Editing a minibinder against a TRAM domain-containing protein

The binder covers a patch of strands and flanking loops where aspartates lie among aromatic and small aliphatic side chains. This surface belongs to a TRAM domain-containing protein from Syntrophobacterales bacterium RBG_19FT_COMBO_59_10. All structures and binding effects here are computed, and none is tested by experiment.

Target sequence: MEEQAGISRAINNTLIGTRQEVLVEGNGDLAGYTHVGRCRRQAPEIDGVTHLKGGTPKTGDLVSCRITDADDYDLFAEIC

Starting binder, 92 residues: RSREERVAEWERILAELGLSEAYRRDARRVIERYRAGRLSARTARRLLGEVVGMDPEDEGAKLLFLRRVAESEEERRAAERAMREHRRRMAQ

Co-folded model of the target and the binder:
């Protein structure tokens, strides 16, 4: 629904510039973002992932990241 | 604007910029996610700009791409600021 996407986007936007812990779930396929994971706000049953750049994380790692951008459900972050 | 109209515009501009084959593949992945509804148009534009800027000789091309595809005043102003800074660095 567009209403739920707007609410998710608004919440995600508040995270830009913050540090979040992200659980690494696997490899990514977007250029520059080699891994994907989820922070506490992205439960597995809820659509949305965090695209990760930097570092050399492994699946299962809990990594500290700076959130650099947000989309409707997804976040973009740099491992710090 | 429709998704197809945006994609056609982006593909035309990317072709004018002459990306290497590897970066063209990366751009197609972004466009495919946008077509599938997995990315907003704003995020797709930003990610395409990052693909263009991965070629180290193409920082100017990245900024021209971002200015040409900008759809909001915030996007235009951000691109214009980056272009002024780039020109300043090149004038040293």
């Amino acid at each position: 629904m567009e209403e739920q996407a707007g609410i998710s986007r608004a919440i995600n936007n508040t995270l830009i510039g913050t540090r979040q812990e992200v659980l690494v779930e696997g490899n990514g396929d977007l250029a520059g973002y080699t891994h994907v994971g989820r922070c506490r706000r992205q439960a597995p049953e809820i659509d949305g992932v965090t695209h990760l750049k930097g570092g050399t994380p492994k699946t299962g790692d809990l990594v500290s990241c700076r959130i650099t951008d947000a989309d409707d459900y997804d976040l973009f972050a740099e491992i710090c | 604007r429709s998704r197809e109209e945006r994609v056609a515009e982006w593909e035309r501009i990317l072709a004018e910029l002459g990306l290497s084959e590897a970066y063209r593949r990366d751009a197609r992945r972004v466009i495919e996610r946008y077509r599938a509804g997995r990315l907003s148009a704003r995020t797709a534009r930003r990610l395409l700009g990052e693909v263009v800027g991965m070629d180290p000789e193409d920082e100017g091309a990245k900024l021209l791409f971002l200015r040409r595809v900008a759809e909001s005043e915030e996007e235009r102003r951000a691109a214009e600021r980056a272009m002024r800074e780039h020109r300043r660095r090149m004038a040293q």

The binder initially meets the target through helix 2, helix 3 and the loop between them. Each candidate is made from the running best, at first the starting design, and its edits carry forward only if predicted binding improves.

Candidate 1. The binder with p.Thr43Asn/p.Glu50Gln is predicted to underperform the running best by a wide margin. In helix 3, Thr43 hydrogen-bonds to target Asp71 and rests against it and target Phe76, while the binder's Glu50 grazes target Tyr33. The variant has no reliable placement, so its contacts are unknown and neither edit can be singled out.

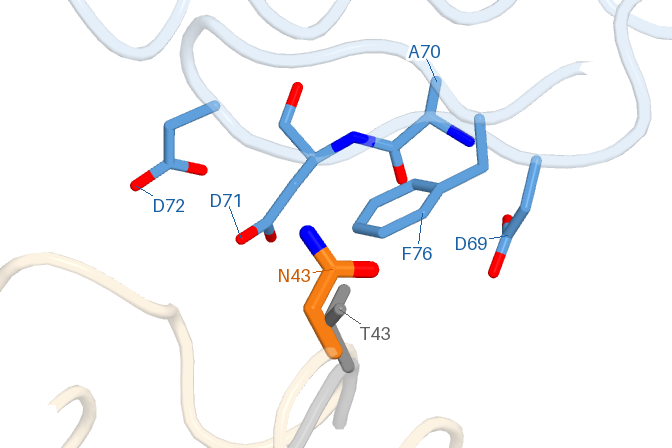
Edit p.Thr43Asn overlaid on the earlier pose near target Asp71 and Phe76, with the old side chain gray, the new one orange and target residues blue. Only one of the repeated predictions is pictured each time, with dashes for its possible hydrogen bonds; the text goes by what most predictions agree on, which may be fewer bonds.

Candidate 2. In the p.Arg38Lys variant, modeled binding is about as strong as in the running best. The binder's loop residue Arg38 brushes target Asp47, Asp71 and Asp74, and lysine still brushes the latter two. Keeping a positive charge near these acids plausibly makes the exchange neutral. The edit is not kept.

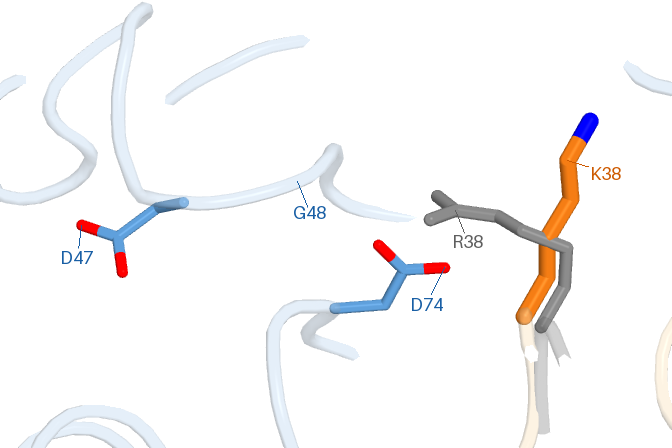
Edit p.Arg38Lys with target Asp47, Gly48 and Asp74.

Candidate 3. The p.Asp26Ile/p.Thr43Asn variant is assessed here, and its predicted binding is far weaker than that of the running best. Asp26 in helix 2 originally lies against target Ala31, but no dependable complex emerges after the edits. Asparagine at binder position 43 may be too polar for target Phe76, though it is not tested alone.

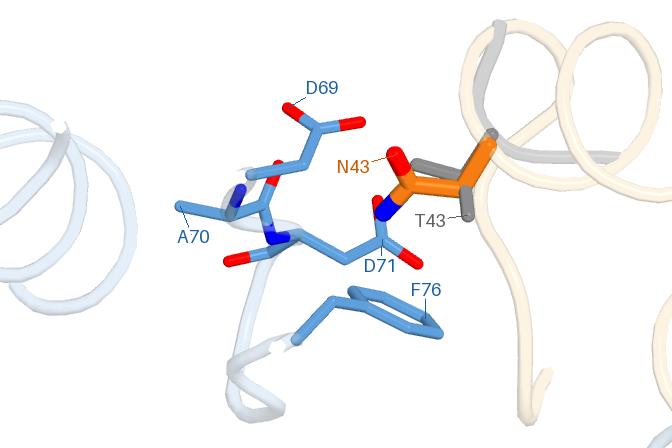
Edit p.Thr43Asn overlaid on the earlier pose, with target Asp69, Asp71 and Phe76.

Candidate 4. The binder with p.Leu47Ala/p.Glu50Gln is expected to fall far short of the running best. Leu47 in helix 3 presses against target Phe76, and alanine is probably too short to cover that ring. The variant's position is uncertain, and the loss of charge at binder position 50 may also contribute.

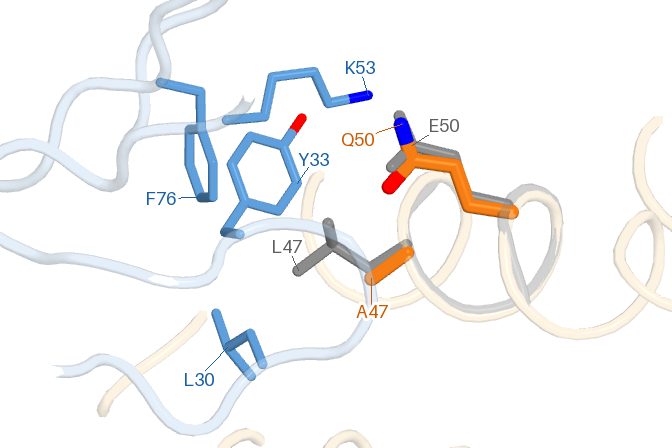
Edits p.Leu47Ala/p.Glu50Gln overlaid on the earlier pose, with target Leu30, Tyr33, Lys53 and Phe76.

Candidate 5. In the p.Arg42Tyr/p.Thr43Tyr variant, computed binding is much weaker than in the running best. Arg42 in helix 3 forms a salt bridge with target Asp69 and a hydrogen bond to the backbone of target Ala70. Tyrosine cannot supply that charge, and two adjacent rings may crowd the interface, but there is no trustworthy arrangement to confirm this.

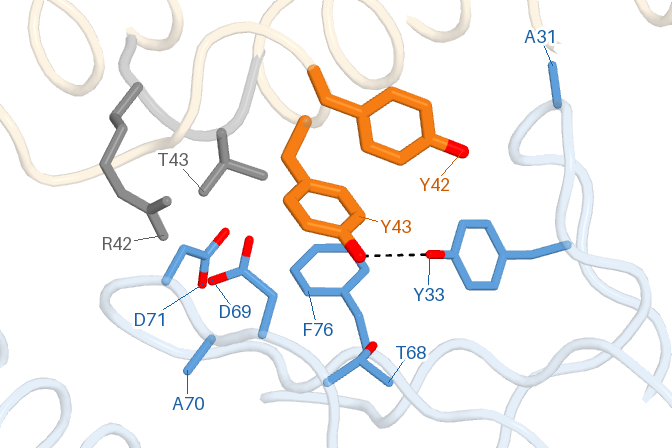
Edits p.Arg42Tyr/p.Thr43Tyr with target Asp69, Ala70, Asp71 and Phe76.

Candidate 6. For p.Ser40Lys/p.Leu47Tyr, predicted binding is far below that of the running best. The binder's loop residue Ser40 hydrogen-bonds to target Asp71 through both backbone and side chain. Lysine removes the small hydroxyl, while tyrosine adds bulk where binder Leu47 meets target Phe76. Either could explain why the variant finds no settled position.

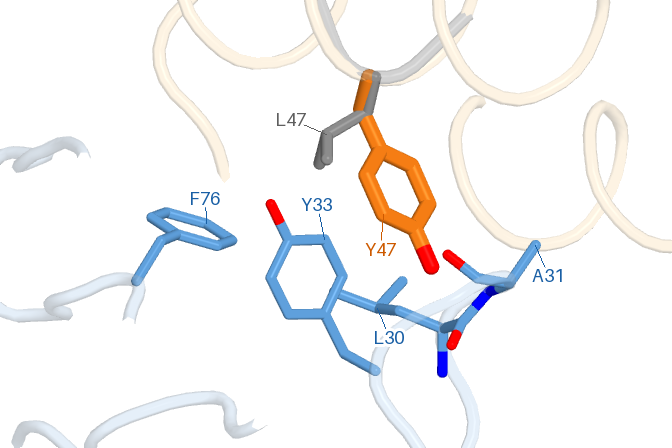
Edit p.Leu47Tyr overlaid on the earlier pose, with target Leu30, Tyr33 and Phe76.

Candidate 7. The binder with p.Leu39Ile/p.Leu47Val is predicted to underperform the running best. Binder loop position 39 skims target Asp71 both before and after. Binder position 47 changes partners, from target Phe76 to target Leu30. Losing the aromatic contact with a shorter side chain is the likelier cause, although the edits are not separated.

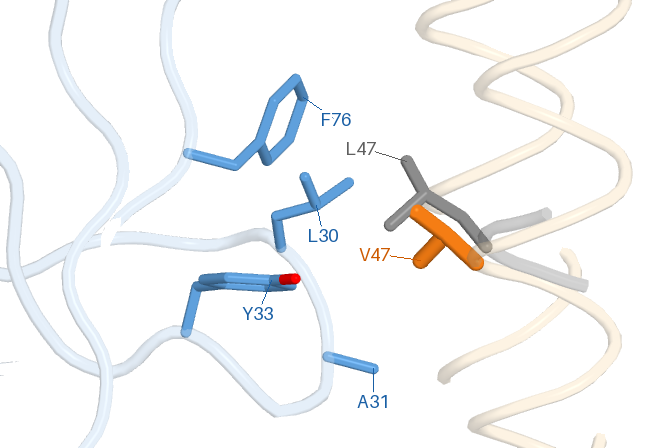
Edit p.Leu47Val with target Leu30, Tyr33 and Phe76.

Candidate 8. In the p.Arg42Tyr/p.Glu50Arg variant, the modeled hold on the target is far weaker than in the running best. Replacing binder Arg42 removes a possible repulsion from target Arg9, but also the charge that pairs with target Asp69. The second edit reverses a charge beside target Tyr33. No credible binding geometry emerges, and each edit's share is unknown.

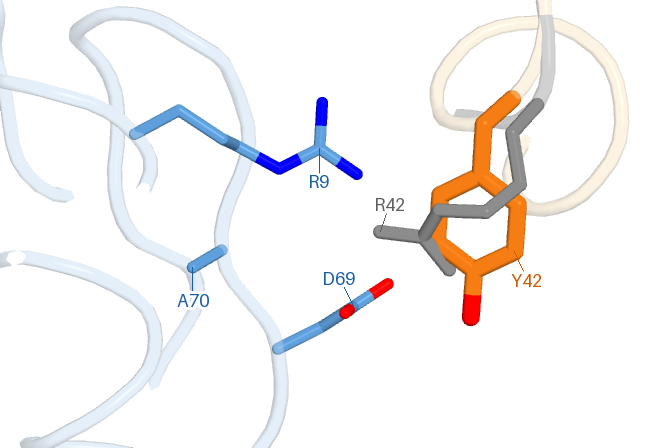
Edit p.Arg42Tyr overlaid on the earlier pose, with target Arg9, Asp69 and Ala70.

Candidate 9. The variant assessed is p.Asp26Ile/p.Ser40Lys, and its expected binding is much weaker than that of the running best. The original side chains contact target Ala31 and Asp71 respectively, and their replacements cannot be located reliably. Lysine might seem suited to an aspartate, but its long chain may be a poor substitute for serine's close hydrogen bond.

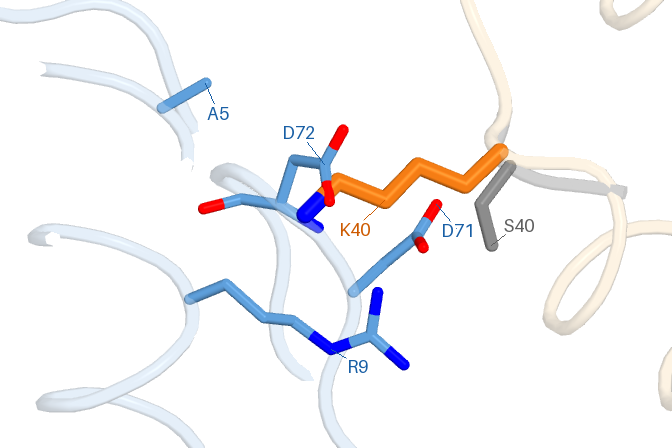
Edit p.Ser40Lys overlaid on the earlier pose, with target Arg9, Asp71 and Asp72.

Candidate 10. The binder with p.Arg33His/p.Ser40Phe trails the running best badly in predicted binding. Arg33 in helix 2 forms a salt bridge with target Asp29 and leans on target Leu30. Histidine is shorter and mostly neutral, and phenylalanine has no hydroxyl for target Asp71. Both polar links may suffer, though the complex is too uncertain to tell.

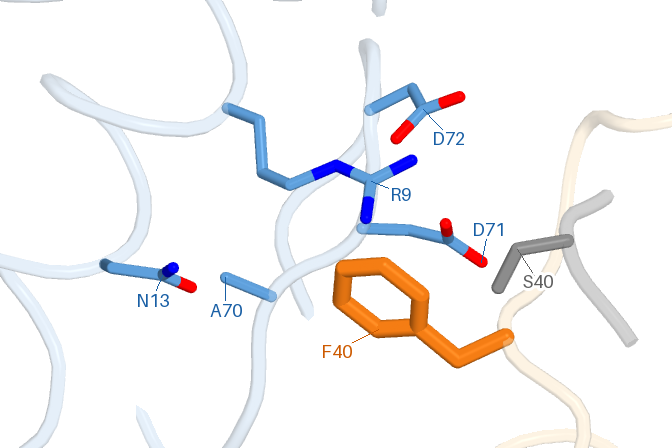
Edit p.Ser40Phe with target Arg9, Asn13 and Asp71.

Candidate 11. In the p.Leu39Lys/p.Leu47Met variant, binding is computed to be far weaker than in the running best. Lysine adds charge at a marginal contact with target Asp71, and methionine keeps a hydrophobic group at the position facing target Phor ring Phe76. The old contacts do not explain so large a drop, and the new ones are unresolved.

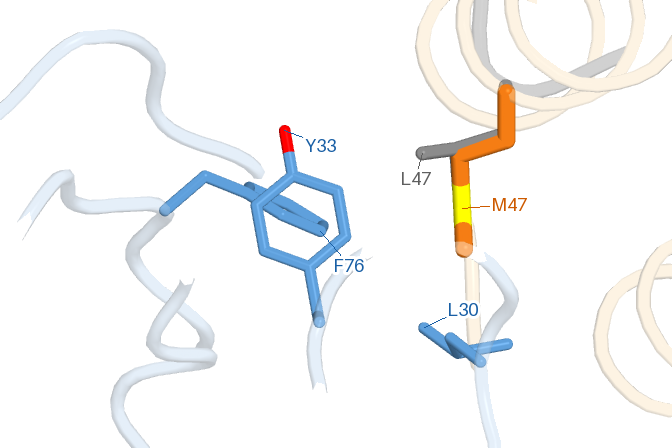
Edit p.Leu47Met overlaid on the earlier pose, with target Leu30, Tyr33 and Phe76.

Candidate 12. Here p.Thr43Tyr is assessed alone, and its predicted binding is far weaker than that of the running best. This single edit is enough to leave the binder without a convincing placement. Threonine fits against target Asp71 and Phe76, and the space there is probably too tight for a tyrosine ring.

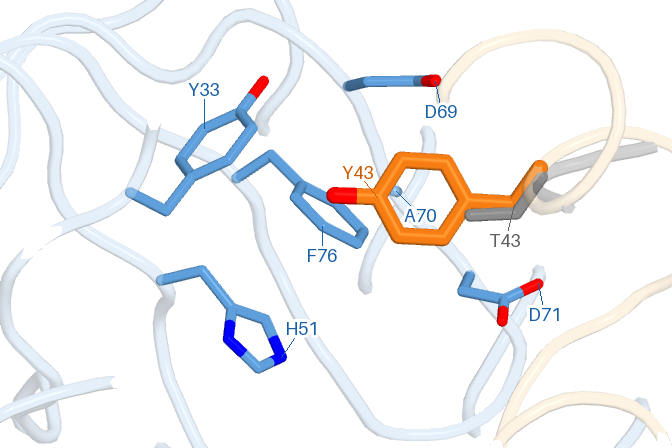
Edit p.Thr43Tyr overlaid on the earlier pose, with target Asp69, Asp71 and Phe76.

Candidate 13. The binder with p.Arg46Leu/p.Met54Ala is expected to underperform the running best severely. In helix 3, Arg46's salt bridge with target Asp69 gives way to a faint leucine contact, and alanine loses Met54's contact with target Ala31. Binder Arg33 also loses its salt bridge to target Asp29, and binder Arg42 its hydrogen bond to target Ala70. New packing of binder Leu47 and Val51, against target Leu30 and Ala31 respectively, apparently cannot compensate.

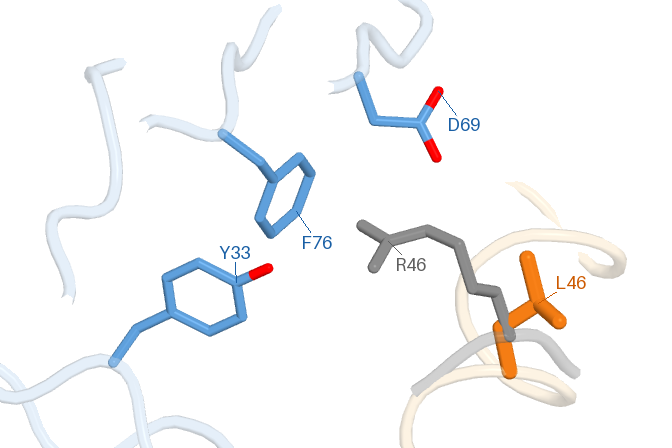
Edit p.Arg46Leu with target Tyr33, Asp69 and Phe76.

Candidate 14. In the p.Glu50Arg/p.Met54Gln variant, modeled binding is much weaker than in the running best. Arginine brings positive charge into the neighborhood of target Lys53, and glutamine puts a polar group where methionine covers target Ala31. Both are plausible costs, but the variant has no well-defined bound structure.

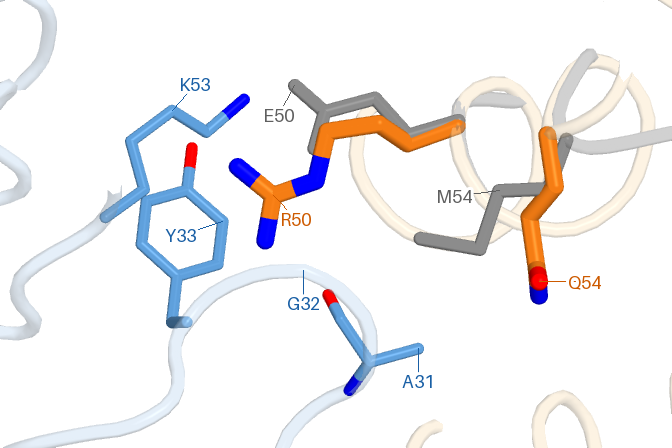
Edits p.Glu50Arg/p.Met54Gln overlaid on the earlier pose, with target Ala31, Tyr33 and Lys53.

Candidate 15. For p.Arg38Val, predicted binding falls far below that of the running best. The binder can no longer be placed with assurance, although its Arg38 makes only glancing contacts with target Asp47, Asp71 and Asp74. Since lysine is tolerated, a long, positive side chain seems to matter here, perhaps through attraction at a distance.

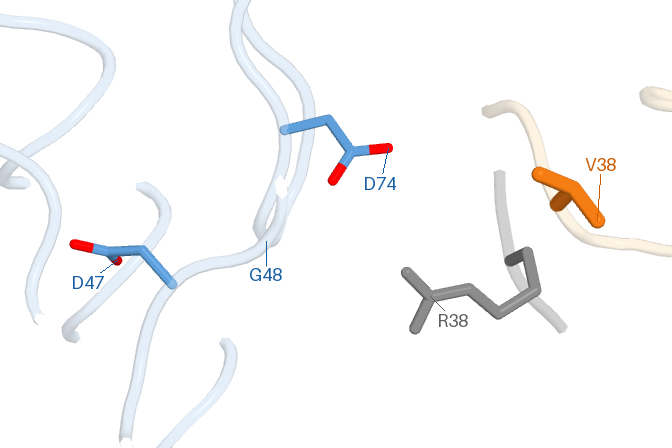
Edit p.Arg38Val with target Asp47, Gly48 and Asp74.

Candidate 16. The binder with p.Glu50Tyr is predicted to lag far behind the running best. The glutamate's light contact with target Tyr33 does not explain this, and the variant's contacts are undetermined. Every replacement tried at binder position 50 removes a negative charge, so attraction to nearby target Lys53 may matter, though only tyrosine is tested alone.

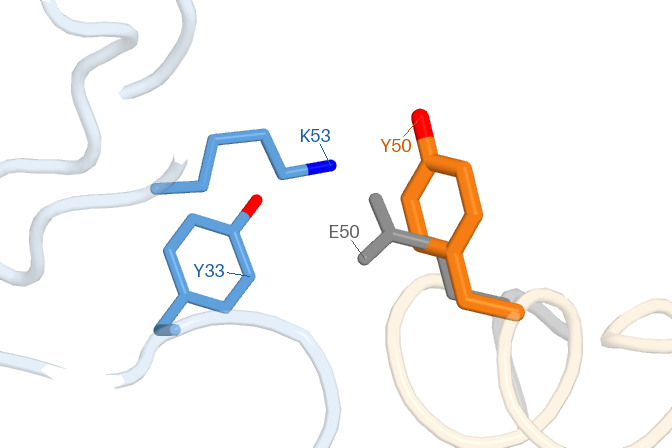
Edit p.Glu50Tyr overlaid on the earlier pose, with target Tyr33 and Lys53.

Candidate 17. In the p.Thr43Ile variant, predicted binding is stronger than in the running best. Isoleucine gives up the hydrogen bond to target Asp71, but nestles against target Asp69 as well as Asp71 and Phe76. Binder Leu47 gains contact with target Leu30 and Ala31, and binder Val51 with target Ala31. Meanwhile binder Asp26 leaves target Ala31, and binder Arg33 loses its salt bridge to target Asp29. Isoleucine keeps threonine's branched shape with more nonpolar surface, and the improved packing appears to outweigh the losses. This becomes the running best.

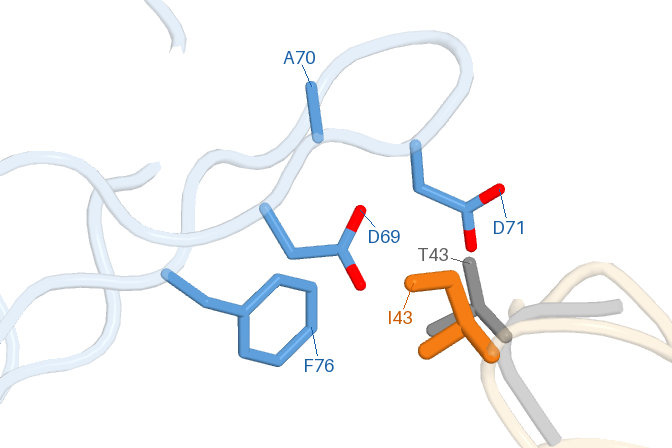
Edit p.Thr43Ile with target Asp69, Asp71 and Phe76.

Candidate 18. The p.Tyr23Lys/p.Asp26Asn variant is assessed here, and its computed binding is stronger than that of the running best. Neither helix 2 position has a steady target contact beforehand. Binder Lys23 still has none, while binder Asn26 grazes target Asp29, Ala31 and Gly32, and binder Met54 loses its packing against target Ala31. Removing a negative charge near target Asp29 may ease repulsion, but the contacts explain little and neither edit is isolated. Both are kept.

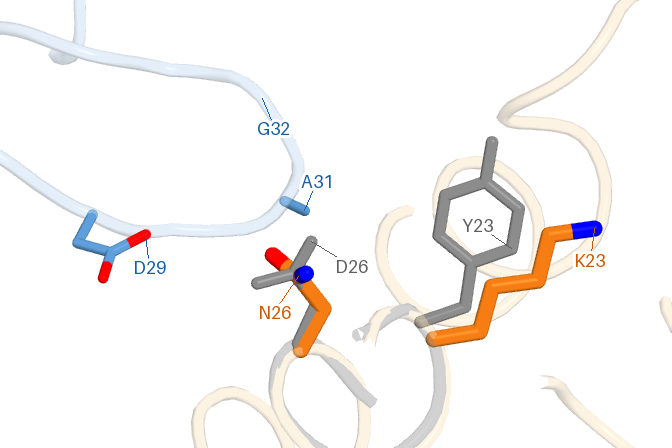
Edits p.Tyr23Lys/p.Asp26Asn with target Asp29, Ala31 and Gly32.

The overall best design carries p.Tyr23Lys/p.Asp26Asn/p.Thr43Ile. It is predicted to bind far better than the starting design, and its interface is modeled with confidence.

Final binder: RSREERVAEWERILAELGLSEAKRRNARRVIERYRAGRLSARIARRLLGEVVGMDPEDEGAKLLFLRRVAESEEERRAAERAMREHRRRMAQ

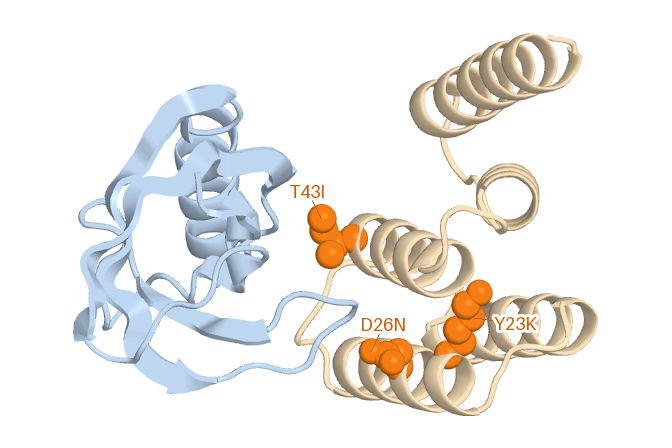
The whole final complex, with the target pale blue, the binder pale orange and side chains that differ from the start as orange spheres.

For this target, the predictions favor an aliphatic center on binder helix 3. Ile43 fits against target Asp69, Asp71 and Phe76, binder Leu47 spans target Leu30, Ala31, Tyr33 and Phe76, and binder Val51 covers target Ala31. At position 43, a branched nonpolar side chain does better than hydrogen-bonding threonine.

Around that center, they favor positive charges and hydrogen-bond donors facing the target's aspartates. Binder Arg42 and Arg46 both pair with target Asp69, and hydrogen-bond to the target's Ala70 backbone and Tyr33 respectively. Binder Ser40 holds target Asp71. In the final complex, binder Arg29 pairs with target Asp29, and binder Arg33 with target Asp74. The predictions also favor keeping arginine or lysine at binder position 38 and glutamate at 50, and taking Lys23 and Asn26 together.

The clearest things to avoid in the binder are tyrosine at 43 or 50 and valine at 38, each of which sharply lowers predicted binding alone. Replacing Arg33, Ser40, Arg42, Arg46, Leu47 or Met54 is also disfavored, though that evidence comes only from paired edits.